The target is bacterial ribosome-binding factor A.

Target sequence: MGSYRLSKVRELIREEASLIIQNELKDPRIGFVTVTDVKLSSDLRYAQIFVSILEDKEKRKQTLEGLKSATPYIRKEIGKRIKLRYAPEIRITFDKSLESKTKLIKLLGSLH

Starting nanobody, numbered sequentially along the chain: EVQLVESGGGLVQAGGSLRLSCVASGITISGRTLAWYRQPPGNERDWVATIDDGRTAYADSVKGRFTVSRDNAKNTLYLQMNSLEPEDTATYYCWDRQANIWGQGTLVTVSS

Co-folded model of the target and the binder:
């Protein structure tokens, strides 16, 4: 498997996951979510989607629960849109490394 | 252009009630995820309530006292606030998830 194909598929997954999570999930538990990274196995069967959640602790917990519930839908849509023979297994992972920057961004946004 | 405009804020005594409005233009609010957030003076913006196709979610601090609703014919999101307490003092913002657009805010001050 060429690294070019793996890199291209990973980027397509990142783009489609971002669109689905931002625009297409209808669950009031899900707040403001940004896809920050995707790690894809070399056999294309497993994708880890990293997310930043720009919410307070209570809403962040609800958001993670909603994203977990939406994972089968996200998997199905990604497989369909990227036209993979088998949709990769999807795991959504909270990206804790950006939590401090997330709080700063929210504060700056609210000072308008 | 998508715009959200909040109104209905003001000064109210503790125990009182107030209804906030958020009028949308450039989008039709039907089928969208809309939310209320608030920013107390000198603090970060906190989530208050979300509505999505008749399903709702509330922060624990407002559950039972606040009700989020919408009127699709008027393209307007509402927040009915009852049994107001001084800690509810904040600037209240509406947010549309799909467009990632915030309103300008409306100030609510609750005095004892």
């Amino acid at each position: 498997m060429g690294s070019y194909r793996l890199s291209k598929v990973r980027e397509l997954i990142r783009e489609e996951a971002s669109l689905i999570i931002q625009n297409e999930l209808k669950d009031p538990r899900i707040g403001f979510v940004t896809v920050t990274d995707v790690k894809l196995s070399s056999d294309l069967r497993y994708a880890q989607i990293f997310v930043s959640i720009l919410e307070d602790k209570e809403k962040r917990k609800q958001t993670l629960e909603g994203l977990k519930s939406a994972t089968p839908y996200i998997r199905k849509e990604i497989g369909k849109r990227i036209k993979l023979r088998y949709a990769p297994e999807i795991r959504i992972t909270f990206d804790k490394s950006l939590e401090s920057k997330t709080k700063l961004i929210k504060l700056l946004g609210s000072l308008h | 252009e998508v715009q959200l405009v909040e109104s209905g804020g003001g000064l109210v005594q503790a125990g009182g009630s107030l209804r906030l409005s958020c009028v949308a233009s450039g989008i039709t609010i039907s089928g969208r995820t809309l939310a209320w957030y608030r920013q107390p003076p000198g603090n970060e913006r906190d989530w208050v309530a979300t509505i999505d196709d008749g399903r709702t979610a509330y922060a624990d601090s407002v559950k039972g006292r606040f009700t989020v609703s919408r009127d699709n014919a008027k393209n307007t999101l509402y927040l009915q606030m009852n049994s107001l307490e001084p800690e509810d003092t904040a600037t209240y913002y509406c947010w549309d998830r799909q467009a990632n657009i915030w309103g300008q805010g409306t100030l609510v001050t609750v005095s004892s």

All structures and binding effects described here are computed, and none has been measured.

## Trial 1

Given R55Q and R97H, the binder will likely bind worse than its parent, the best design so far. In the parent, R55 in CDR2 hydrogen-bonds to the backbone of target K26 and rests on P28, while R97 in CDR3 bonds to the backbone of target L25 and I30. The variant has no reliable pose, perhaps because shorter side chains cannot reach these atoms.

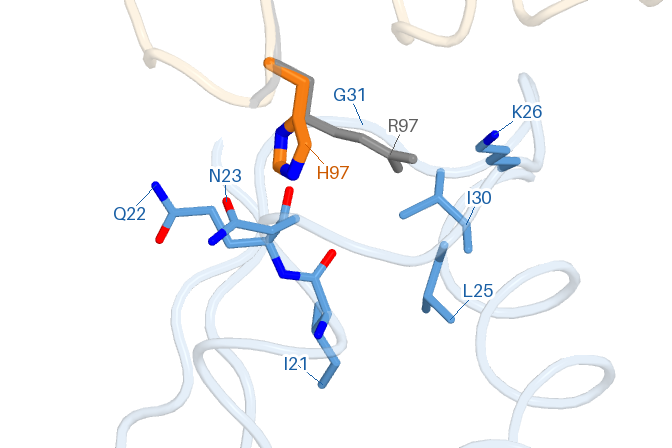
R97H on the parent's pose near target L25 and I30, with the old side chain gray, the new one orange and target residues blue. Each close-up shows one of several predicted models, with close polar atoms joined by dashes; only those that persist from model to model count as bonds in the text.

## Trial 2

T50I with Y58G is a predicted loss for binding. In CDR2, T50 lies against target P28, and Y58 only grazes target E58 and Q62. The variant cannot be placed confidently; isoleucine may crowd the proline, or glycine may loosen the binder's backbone.

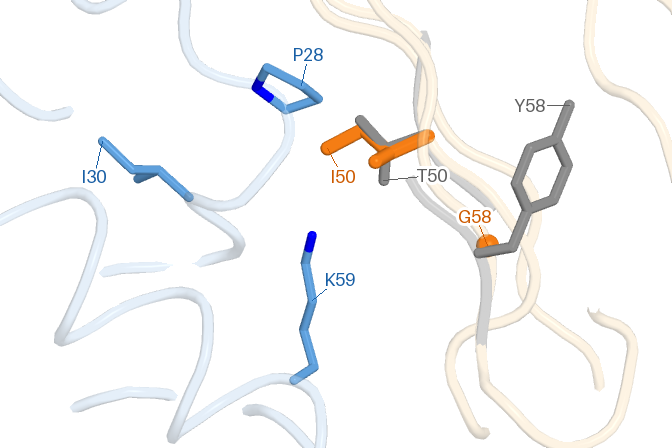
T50I and Y58G on the parent's pose, near target P28, I30 and K59.

## Trial 3

D52Q with R97Y seems to diminish predicted affinity. D52, in CDR2, touches target K26 and P28 and hydrogen-bonds to the backbone of D27. No dependable pose emerges, but tyrosine is plausibly a poor stand-in for R97, whose guanidinium group can donate to several backbone carbonyls at once.

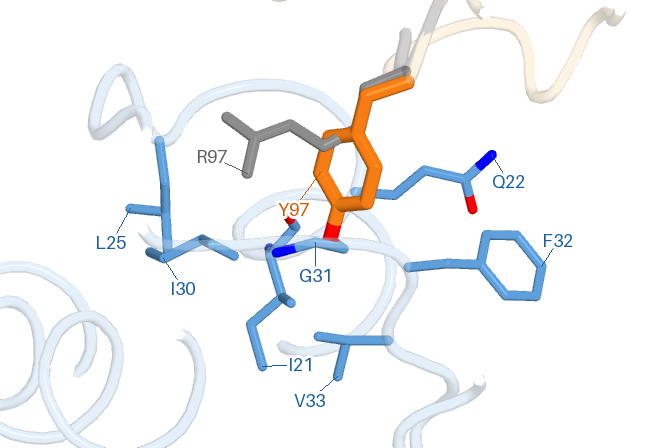
R97Y on the parent's pose, near target L25, I30 and G31.

## Trial 4

With A57V and N100E in place, the binder far outperforms the parent in the prediction, and both substitutions are kept. In CDR2, V57 meets target P28 as alanine did, but offers its ring more nonpolar surface. In CDR3, E100 retains asparagine's contact with target F32 and adds Q22. The binder's T50 also gains a hydrogen bond to target K59. Closer packing may explain the gain, though neither substitution can be credited alone.

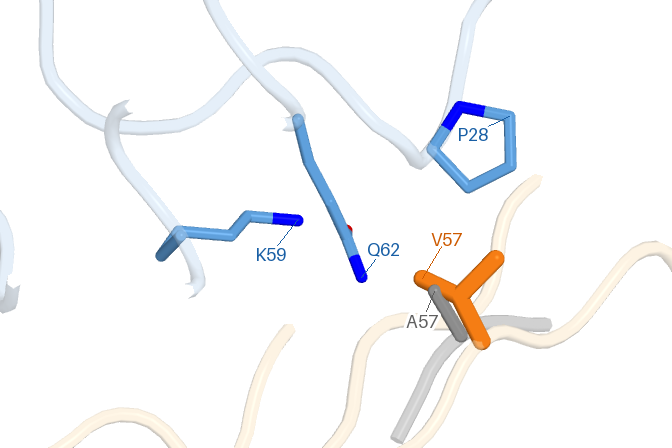
A57V beside target P28, K59 and Q62.

## Trial 5

The binder with D52R and R55W is predicted to fall far short of the new parent. Both positions face the target's K26–P28 loop, and the variant has no convincing pose. Added bulk may crowd that loop, and arginine at 52 would put a positive charge beside target K26.

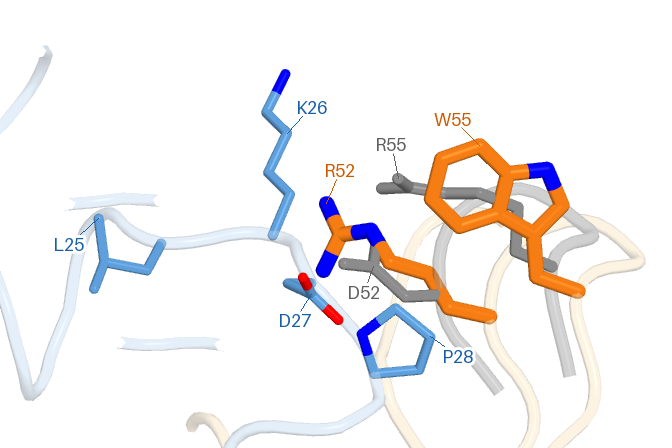
D52R and R55W beside target K26, D27 and P28.

## Trial 6

If the binder is given D52Y and R97P, it will likely bind far worse. Its placement becomes uncertain, so new contacts cannot be read. Proline cannot supply R97's side-chain hydrogen bonds and may bend CDR3, while tyrosine is much larger than the aspartate beside target P28.

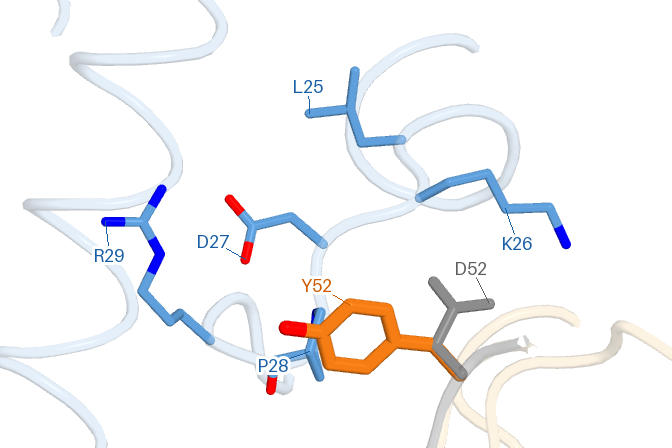
D52Y on the parent's pose, near target K26, D27 and P28.

## Trial 7

D52Y with Q98E is a large predicted loss, again without a trustworthy pose. Q98, in CDR3, lies against target N23 in the starting design, and glutamate keeps its shape while adding charge. Because R97 is intact this time, suspicion grows around the tyrosine, although Q98E may contribute.

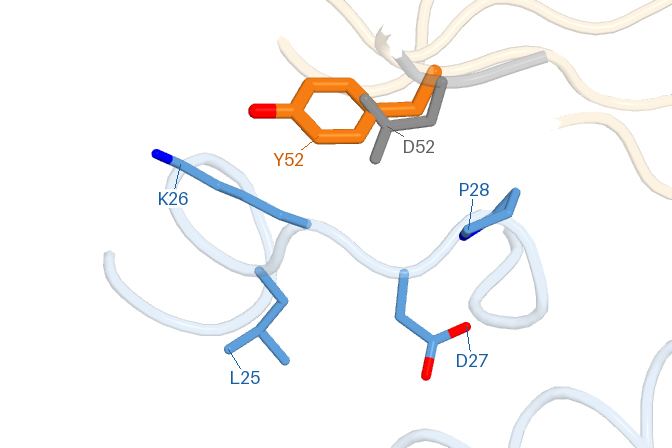
D52Y beside target L25 through P28.

## Trial 8

A59R with E100T seems to enhance predicted affinity, and the pair carries forward. Binder A59, in CDR2, hardly reaches target E58, whereas arginine lies along it and forms salt bridges with both D56 and E58. A long positive side chain suits this acidic patch. T100 keeps the contact with target F32 and trades Q22 for a hydrogen bond to N23. Together these gains apparently outweigh losing the bond from binder T50 to target K59.

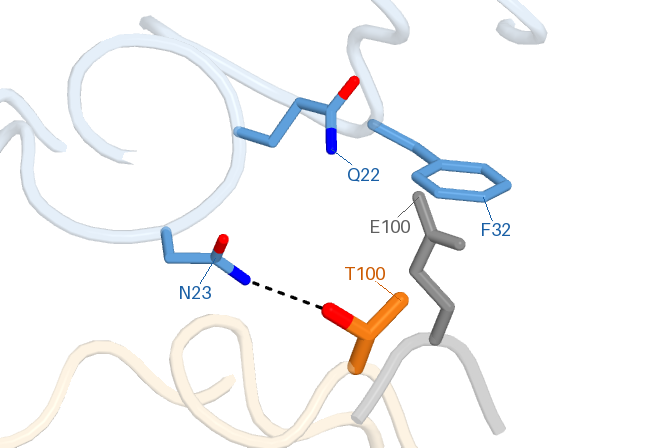
E100T beside target Q22, N23 and F32.

## Trial 9

With R55G and Q98P in place, the binder roughly matches the parent's predicted binding, and the parent stays. G55 loses the hydrogen bond to target K26 and only brushes P28. Position 98 bonds through its own backbone, which now meets target Q22 instead of N23. Neither original side chain looks essential, unless the two effects cancel.

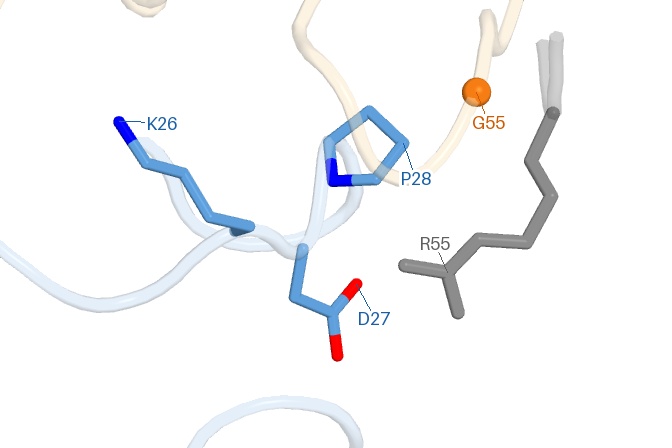
R55G beside target K26, D27 and P28.

## Trial 10

The binder with R32E and V57A is expected to underperform the parent. Position 32, in CDR1, is only in glancing contact with target K26 with either charge. A57 still meets target P28, while elsewhere binder T100 leaves target F32 and Q98 gains a hydrogen bond to the backbone of N23. Thinner packing may be the cost, which would fit valine having helped in trial 4.

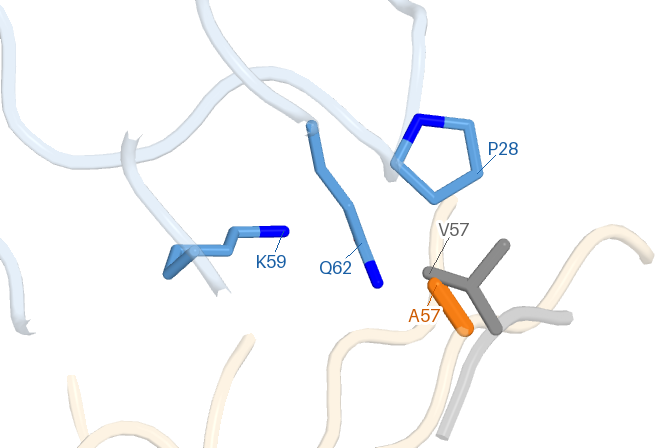
V57A beside target P28, K59 and Q62.

## Trial 11

With R32Q and T50Y, the binder will likely bind far worse, and no credible pose is found. Since R32 scarcely meets the target, the likelier cause is a large ring replacing the threonine against target P28. Both enlargements of position 50 have now accompanied losses.

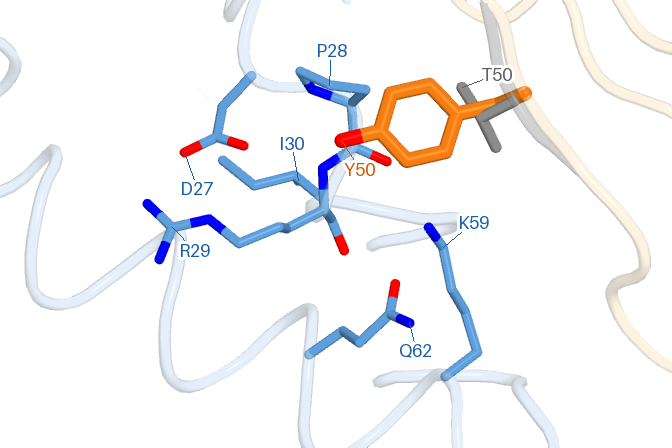
T50Y on the parent's pose, near target P28, I30 and K59.

## Trial 12

R59K with R97K is a loss for modelled binding, despite conserving both charges. The binder's K59 keeps the salt bridge to target E58 but loses D56. In the parent, R97 touches target N23 and I30, bonds to N23 through its own backbone, and hydrogen-bonds to the backbone of L25, I30 and G31. K97 retains only the I30 bond. Arginine's broad tip appears to engage more partners than lysine's single amine.

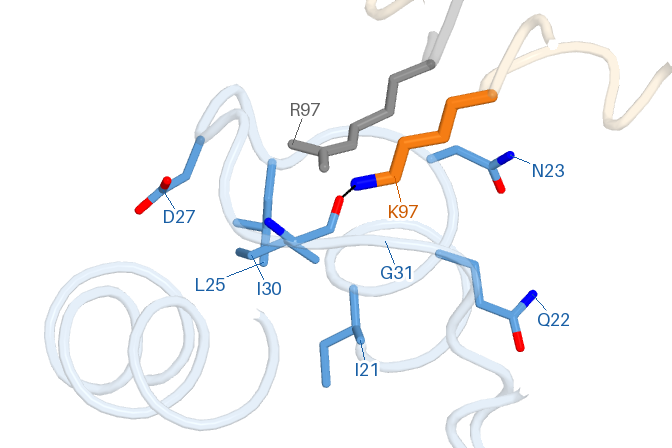
R97K beside target N23, L25, I30 and G31.

## Trial 13

D52E with R97K seems to lower predicted affinity. In this parent, D52 forms a salt bridge with target K26 and rests on P28. The longer E52 loses both, though it still touches K26 and bonds to the backbone of D27. K97 again keeps just its bond to target I30, so charge alone seems insufficient.

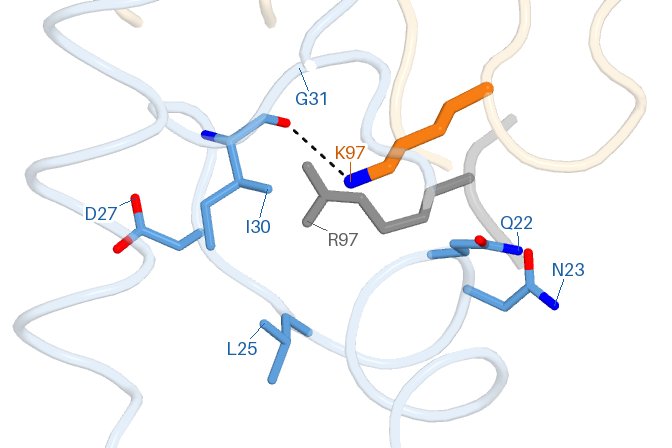
R97K near target L25, D27, I30 and G31.

## Trial 14

With G31D and R97H in place, the binder is predicted to trail the parent badly. Binder position 31, in CDR1, keeps its backbone hydrogen bond to target K26. H97 bonds to the backbone of target Q22 and G31 but loses L25 and I30. The pose shifts, and binder R55 loses its bond to target K26 while R59 stops lying against E58. This suggests that R97 helps position the whole binder.

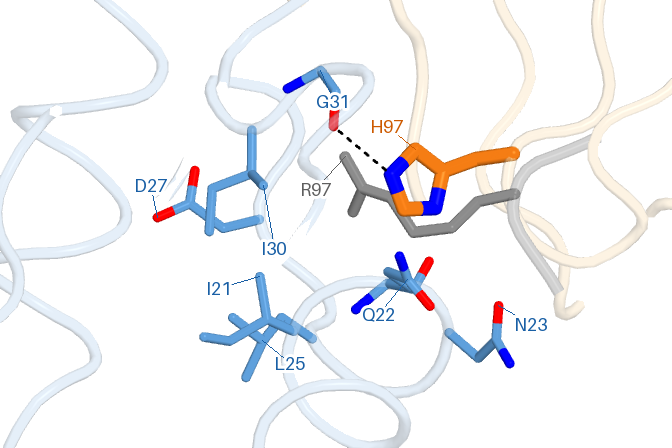
R97H beside target Q22, L25, I30 and G31.

## Trial 15

The binder with D52Y and Q98S underperforms the parent in the prediction. Y52 touches target K26 but gives up the salt bridge and the contact with P28, and binder G31 loses its bond to target K26. S98 keeps the backbone bond to target N23 and adds another, so the trouble probably lies with the tyrosine.

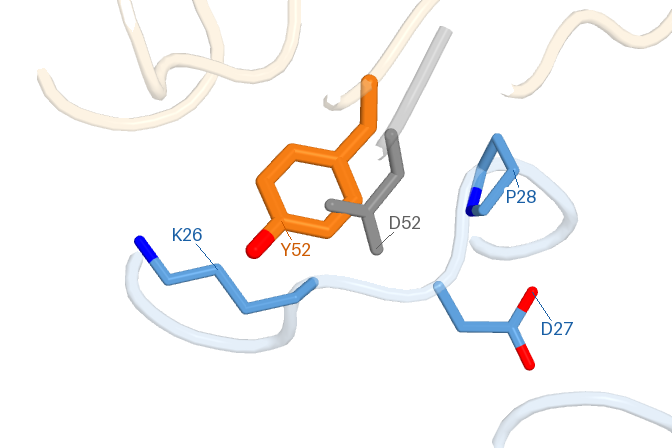
D52Y beside target K26, D27 and P28.

## Trial 16

Given V57Y and R97Q, the binder will likely bind far worse. The prediction settles on no clear pose. Glutamine may be too short for R97's hydrogen bonds, and tyrosine too large for valine's place on target P28; the two effects cannot be separated.

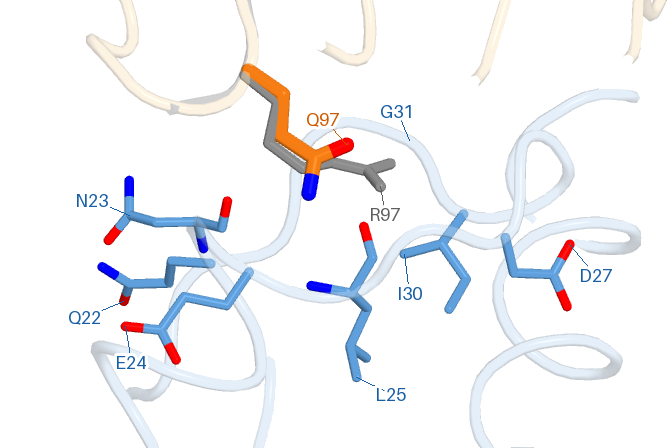
R97Q on the parent's pose, near target L25, I30 and G31.

## Trial 17

Y58F with T100L is about binding-neutral in the model, so the parent stays. F58, like the tyrosine, merely skims target E58 and Q62. L100 loses the hydrogen bond to target N23 but still lies against F32. That bond appears dispensable, or leucine's nonpolar surface makes up for it.

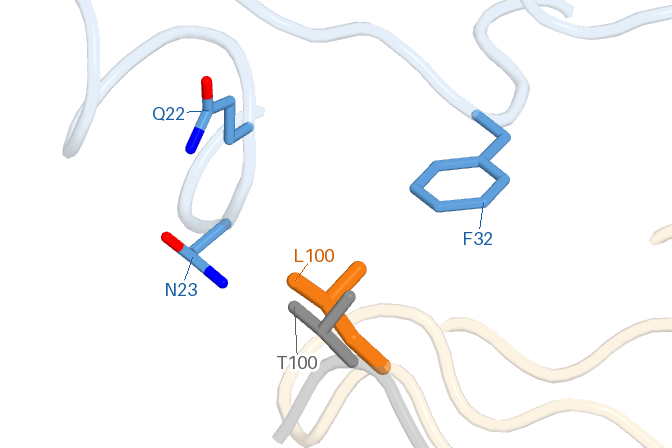
T100L beside target Q22, N23 and F32.

## Trial 18

D52S with V57L seems to raise predicted affinity, and both are kept. S52 gives up the salt bridge but hydrogen-bonds to the backbone of target K26 and stays on P28, suggesting that compact size matters more here than charge. L57 extends valine's contact with target P28 to R29 and Q62. Either substitution, or both, may drive the gain.

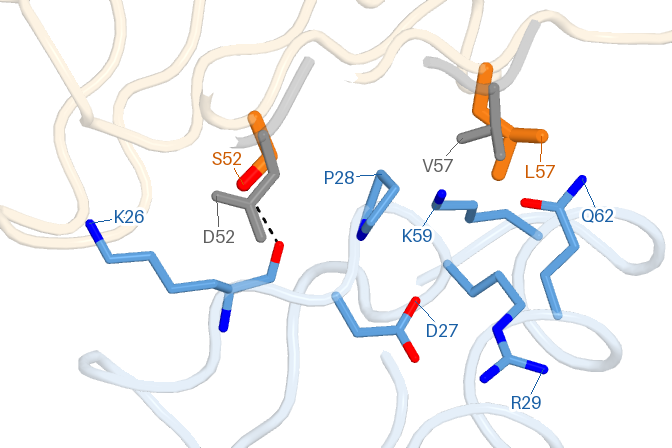
V57L and D52S beside target K26, P28, R29 and Q62.

## The best design

The design from trial 18 is the best overall. It differs from the start by D52S, A57L, A59R and N100T, has a confidently modelled interface, and is predicted to bind far better.

Final sequence: EVQLVESGGGLVQAGGSLRLSCVASGITISGRTLAWYRQPPGNERDWVATISDGRTLYRDSVKGRFTVSRDNAKNTLYLQMNSLEPEDTATYYCWDRQATIWGQGTLVTVSS

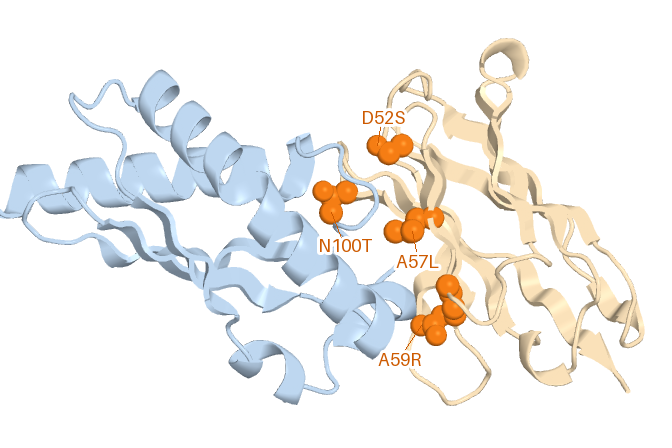
The final complex, with the target pale blue, the binder pale orange and the side chains that differ from the start as orange spheres.

## What the target wants

The predictions favor arginine at binder position 97, hydrogen-bonding to the backbone of target I21, L25, I30 and G31. Every variant replacing it fares worse, even with lysine, although each also carries a second substitution.

Around target P28, they favor threonine at binder position 50, a small polar residue at 52 and a medium aliphatic one such as leucine at 57. Tyrosine at any of the three, or a longer side chain at 52, accompanies predicted losses and is best avoided. Arginine at binder position 59 suits target D56 and E58, while position 100 can meet target F32 with either threonine or leucine. Binder positions 55, 58 and 98 each accept at least one substitution with little predicted effect.

The binder's Y37, R45, W47 and D60 hold the target's L54–Q62 stretch, and W95 covers target G31 and F32. No trial varies them, so the predictions support their contacts without testing alternatives.